Interviewer: What is the target, and where does the binder sit?

Designer: It is subunit IIA of a PTS lactose/cellobiose transporter from Bombilactobacillus bombi. A 70-residue minibinder lays two helices against a mostly helical site that mixes hydrophobic and charged side chains. All structures and outcomes here are computed, with no experiment to confirm them.

Interviewer: The target sequence is MNDKLVSIAMNIILHAGDARKLISEAGDNIANLQLNKAEKKLQSAHESILLAHKAQTNLLQKEANGENIPYSILFNHAQDTLMATTTEFNCTKQLIKLVKTFIKNKQEEDIK

The binder starts as MSDKDVKLLKRLAKEVLKETLKDTEEQFEKRLPYYTGEEDRKIFYRKYFRAVFRVIKSVIKVVVVLLKNA

Predicted complex (target, then binder):
């Protein structure tokens, strides 16, 4: 059981790390006002987040069915890393919307 | 940059912060019951505050970019 939990935790961390790198790159794209590039990076980050969720699905289903899953600090923190990564993804996605709204509003003011 | 543009930017930034930080708190609260030891909870809260800090930094960075380029 512990070897399996370690393997699942490491897979979650790997996929969350891949997503975090892509989210960071999307942030750099936003800083350069390259919103289309940022959106493509976020699309790829989302795919990595889904792979991280998939890595734990079987284990969580067993826990929901009443099976004893041993306490694992590494697995718990892998899940928390994934939650933090998802938060960063959502924040970056909202920042793209903010930039689009602001630029659109400024363009409309300049035309008038 | 006009006063109207600054007001809009402030409003949009506040909305992103409010929504994102509320979502962050809700997600992390769902995970707190999985920790029973005091040392494990310290590590958990460190991740939570790091996530909050990263959200704030990201919003500020975008606001600064828009202020410079508007």
């Amino acid at each position: 059981m512990n070897d399996k939990l370690v393997s699942i935790a490491m897979n979650i961390i790997l996929h969350a790390g891949d997503a975090r790198k892509l989210i960071s790159e999307a942030g750099d794209n936003i800083a350069n006002l390259q919103l289309n590039k940022a959106e493509k990076k976020l699309q790829s980050a989302h795919e990595s987040i889904l792979l991280a969720h998939k890595a734990q699905t079987n284990l969580l289903q067993k826990e929901a069915n009443g099976e004893n899953i041993p306490y694992s600090i590494l697995f718990n923190h892998a899940q928390d890393t994934l939650m933090a990564t998802t938060t960063e993804f959502n924040c970056t996605k909202q920042l793209i919307k903010l930039v689009k709204t602001f630029i659109k509003n400024k363009q409309e003011e300049d035309i008038k | 940059m006009s006063d109207k543009d600054v007001k809009l930017l402030k409003r949009l930034a506040k909305e992103v912060l409010k929504e994102t930080l509320k979502d962050t708190e809700e997600q992390f609260e769902k995970r707190l019951p999985y920790y029973t030891g005091e040392e494990d909870r310290k590590i958990f809260y460190r991740k939570y505050f790091r996530a909050v800090f990263r959200v704030i930094k990201s919003v500020i960075k975008v606001v600064v970019v828009l202020l410079k380029n508007a």

What does the binder mutation A70F do?

Designer: This variant is predicted to bind better and becomes the parent sequence. At the binder's C-terminus, alanine touches only target F102, while phenylalanine also reaches I103 and K106. The ring probably covers more nonpolar surface, although binder V62 loses contact with target I30.

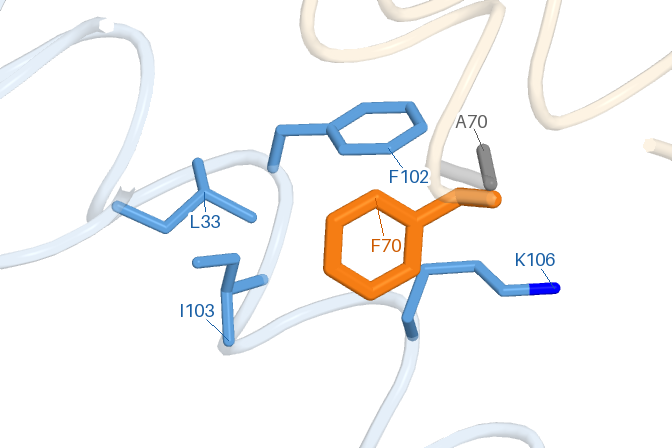
A70F beside target L33, F102, I103 and K106, with the old side chain gray, the new one orange and target residues blue. Throughout, dashed lines are the polar contacts of just the one model drawn; only those that persist from model to model count as bonds in the text.

Interviewer: And D5S, early in the first helix?

Designer: Predicted binding is about the same, so D5 stays. Serine still touches target F102 but trades a salt bridge to K106 for a hydrogen bond to E109, which binder S2 also gains. These polar exchanges may cancel.

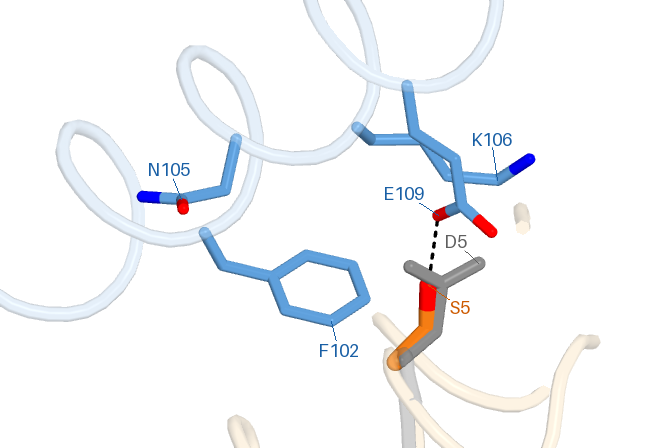
D5S with target F102, N105, K106 and E109.

Interviewer: What about V62I, in the second helix?

Designer: It is predicted to bind much like the parent sequence and is not kept. Valine meets target L95, and the larger isoleucine adds I30 and A31, while binder F70 loses target K106. The extra carbon seems to fit without a net benefit.

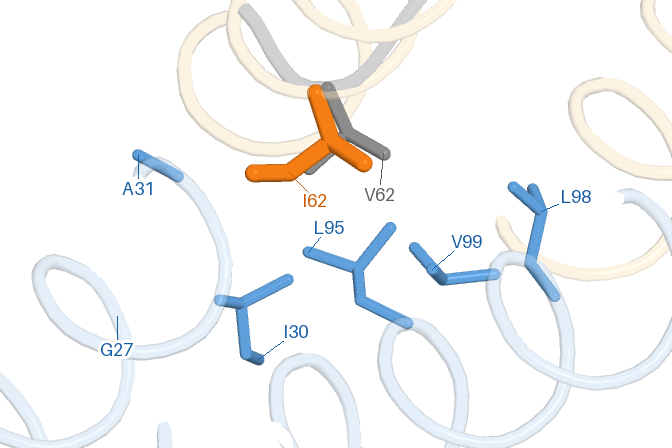
V62I among target I30, A31 and L95.

Interviewer: How does Y34N fare, at the end of the first helix?

Designer: Expected binding hardly moves, and Y34 remains. Tyrosine only grazes target N76, and asparagine grazes Y71 and N76, so there is probably little to lose.

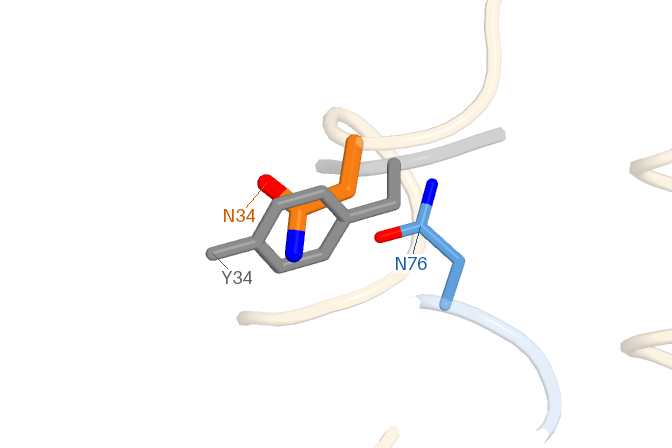
Y34N near target N76.

Interviewer: Back at binder position 5, what does D5I do?

Designer: It is predicted to bind no better or worse, and is set aside. Isoleucine gives up the salt bridge and lies against target F102, N105, K106 and E109, while binder L8 loses target F102. Together with serine, this suggests the charge is dispensable.

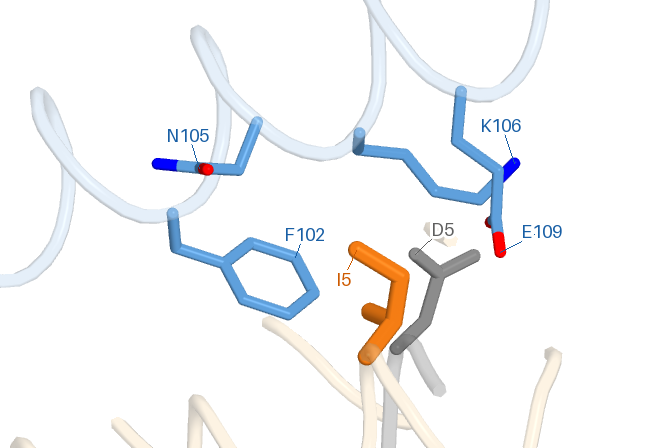
D5I with target F102, N105, K106 and E109.

Interviewer: What happens with F28Y, A51L, K61R and V65A together?

Designer: The combination is predicted to bind better, and all four join A70F in the parent sequence. In the second helix, binder A51 has no steady contact, whereas leucine reaches target A84, T87 and E88. Binder K61 only brushes target D28 and A31, but arginine rests against both and forms a salt bridge with D28.

Binder A65 keeps valine's contact with target A31 but loses L33, and Y28 in the binder's first helix meets target M83 as phenylalanine does. Filling a gap and pairing charges are plausible explanations, but no mutation is isolated.

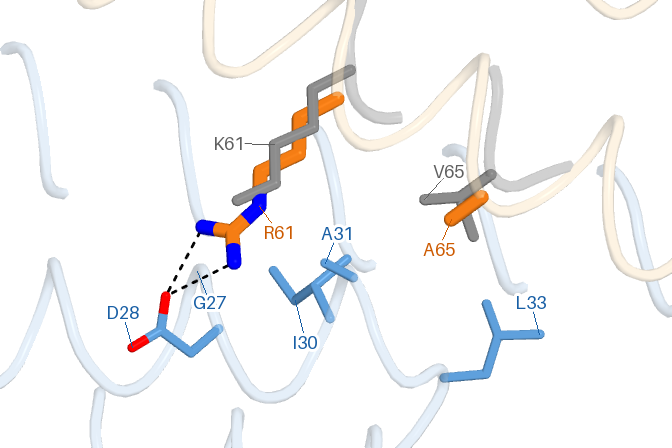
K61R and V65A beside target D28, A31 and L33.

Interviewer: What does Y34K do on that background?

Designer: Predicted binding stays level, so the parent sequence stands. Tyrosine here has a backbone hydrogen bond to target N76, while lysine only skims Y71 and N76. The ring again appears unnecessary.

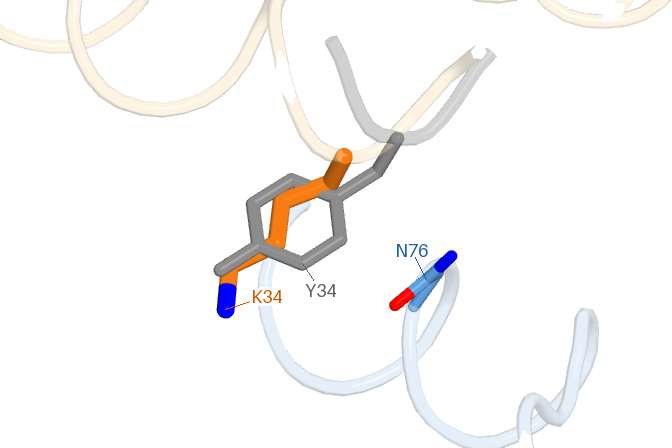
Y34K near target N76.

Interviewer: And T20N, midway along the first helix?

Designer: This variant is predicted to bind about equally well and is not adopted. Asparagine keeps threonine's contact with target C91 and adds a hydrogen bond to Q94. That bond may merely replace one with water.

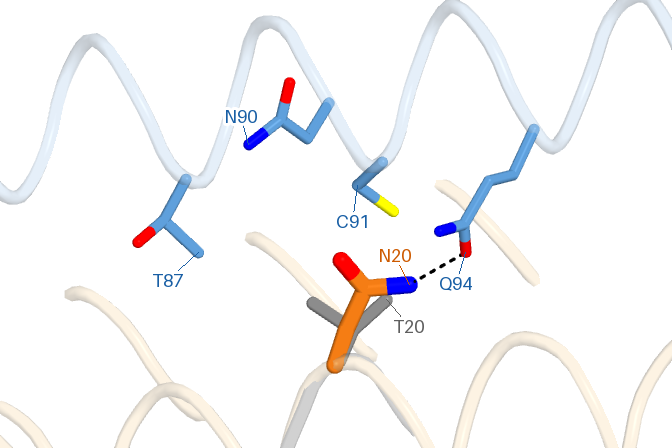
T20N with target T87, N90, C91 and Q94.

Interviewer: What about K10F?

Designer: The prediction is essentially unchanged, and K10 stays. Neither side chain at this first-helix position makes steady contact with the target, so the ring presumably has nothing to cover.

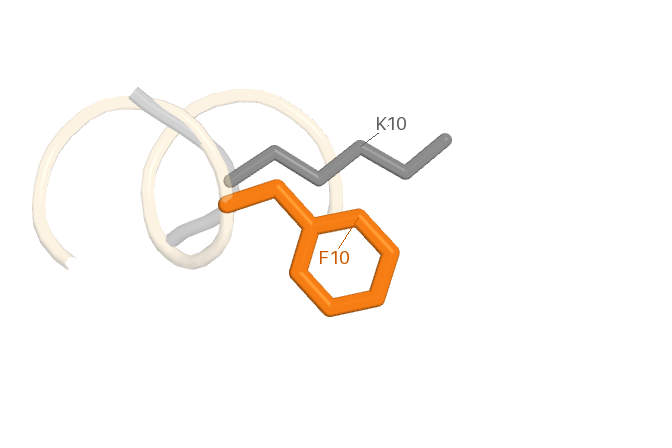
K10F, with no target residue close enough to draw.

Interviewer: How do L12N, D40E, R54L and L66F fare together?

Designer: That variant is predicted to bind far worse and is dropped. Binder L12, in the first helix, sits against target L98, T101 and F102, but asparagine retains only L98. In the second helix, R54L keeps contact with target E88 but removes the salt bridge, along with a like-charge approach to target R20.

Binder F66 adds target L33 and I103 to leucine's V99 and F102, and D40E goes from no steady contact to grazing target Y71. Binder K4 and L8 also lose target E109 and N105, respectively. A polar amide on a hydrophobic patch, the missing salt bridges or crowding by the ring could each contribute.

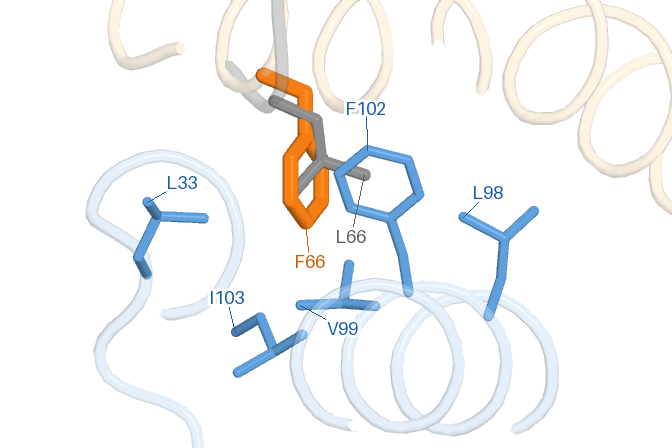
L66F among target L33, V99, F102 and I103.

Interviewer: What about L8T, Q27Y, Y34H and Y35H?

Designer: Modelled binding is similar, and none is carried forward. Binder Y27 keeps glutamine's contact with target M83 and adds a hydrogen bond to the Q79 backbone. Binder T8 and H34 make only glancing contacts. In the binder's connecting loop, H35 loses tyrosine's hydrogen bond to target D80, and binder R31 loses its salt bridge there too. The contacts don't explain why these losses cost so little.

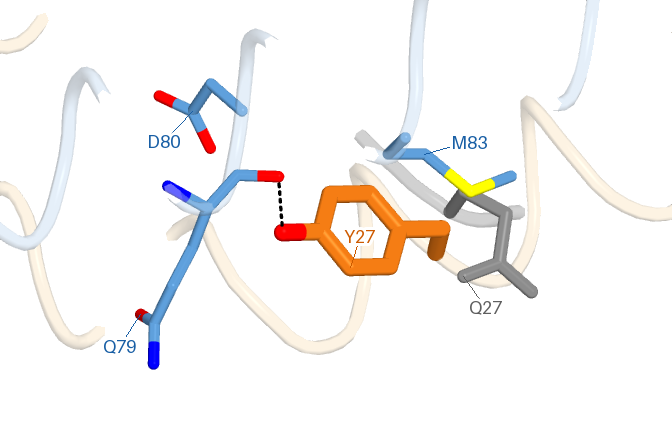
Q27Y beside target Q79, D80 and M83.

Interviewer: And L8F alone?

Designer: It is predicted to bind about as well, so L8 remains. Leucine touches target N105, and phenylalanine adds T101 and F102. With threonine also tolerated in combination, size seems to matter little here.

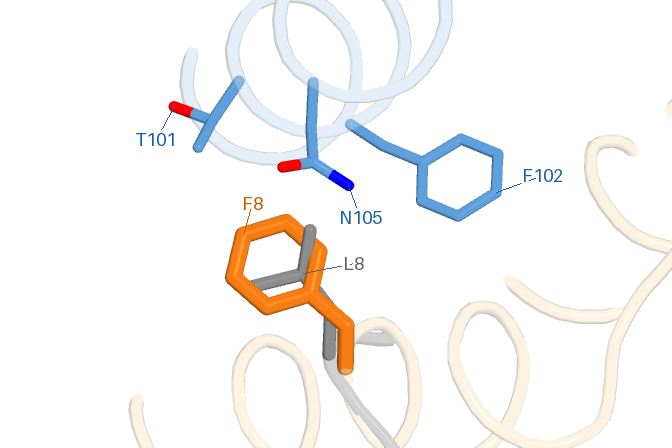
L8F with target T101, F102 and N105.

Interviewer: What comes of R31Y, Y34R, L51F and R61K?

Designer: Worse binding is predicted, and the parent sequence stands. Binder R31 hydrogen-bonds to target N76, pairs with D80 and touches Q79 and M83, while tyrosine keeps only M83. Binder R34 loses the backbone hydrogen bond to target N76. Binder F51 has the same partners as leucine, and K61 keeps the salt bridge to target D28 with less packing. Losing the R31 network may hurt, but its salt bridge disappears without penalty in the variant containing Q27Y, so the cause is uncertain.

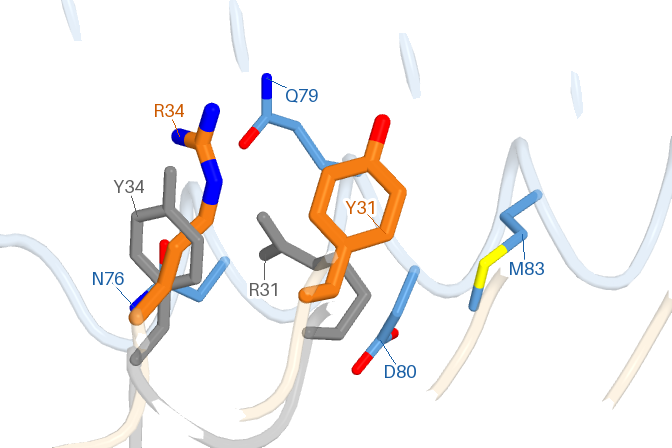
R31Y and Y34R near target N76, Q79, D80 and M83.

Interviewer: What does R54K do?

Designer: It leaves predicted binding where it is and is not kept. Lysine preserves the salt bridge to target E88 and still lies near the like charge of target R20. Either positive side chain appears to serve.

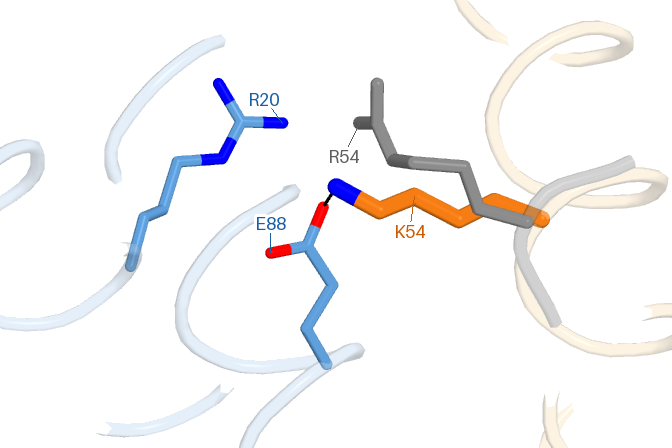
R54K with target R20 and E88.

Interviewer: And D5S, V16T, Y35I and V59I together?

Designer: They make no appreciable difference to expected binding, so none is retained. Binder S5 again swaps target K106 for E109. Binder T16 keeps target Q94 and L95 but loses L98, and binder I59 meets L95 as valine does. Y35I gives up target N76 and D80. New contacts from binder T24 to target T87 and binder V55 to target C91 may compensate.

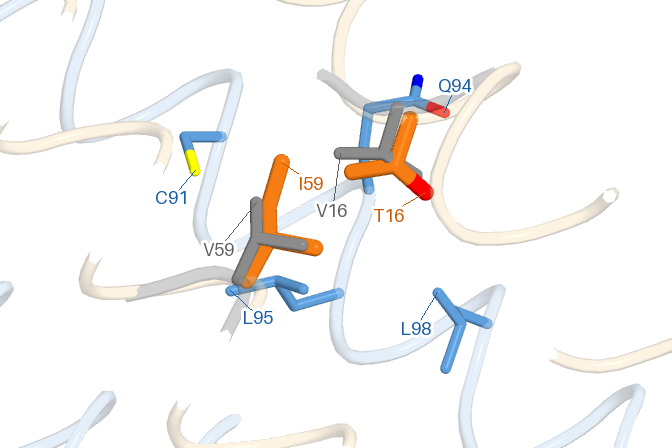
V16T and V59I beside target C91, Q94, L95 and L98.

Interviewer: How about Q27L, Y35R, D40M and L51H?

Designer: This variant is predicted to bind worse and is discarded. Q27L shifts contact from target M83 to T87, Y35R replaces a hydrogen bond to target D80 with a salt bridge, and binder position 40 still lacks a steady partner. Binder H51 keeps target A84 and E88 but hydrogen-bonds to T87 where leucine packs. Both variants that replace L51 with a ring fare worse, hinting that leucine fits better, though each carries other mutations.

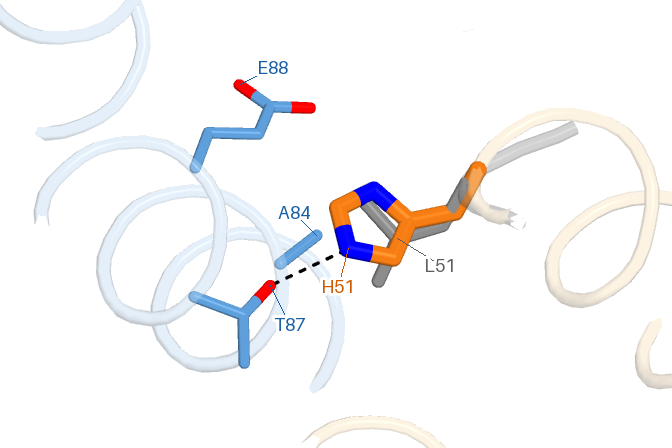
L51H with target A84, T87 and E88.

Interviewer: Which design is best overall?

Designer: The one carrying F28Y, A51L, K61R, V65A and A70F. It is predicted to bind far better than the start, with a confidently modelled interface.

Its sequence is MSDKDVKLLKRLAKEVLKETLKDTEEQYEKRLPYYTGEEDRKIFYRKYFRLVFRVIKSVIRVVVALLKNF

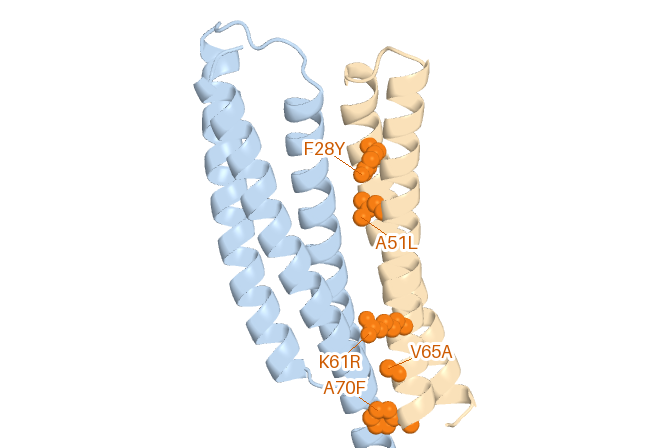
The final complex, with the target pale blue, the binder pale orange and side chains that differ from the start as orange spheres.

Interviewer: What does this target want from a binder?

Designer: The predictions favor hydrophobic cover over target L95, L98, V99, F102 and I103, supplied by binder L9, L12, V16, V59, V62, L66 and F70. Only F70 has a benefit shown on its own. From combined mutations, they also favor leucine at binder position 51 against target A84 and T87, arginine at 61 facing target D28, and a positive residue at 54 facing target E88.

Binder positions 5, 8, 10 and 34 tolerate the substitutions tried, and extra contacts alone often bring no predicted gain. The main changes to avoid, though each is seen only in combination, are a polar residue at binder position 12, an uncharged one at 54, a ring at 51 and tyrosine in place of R31.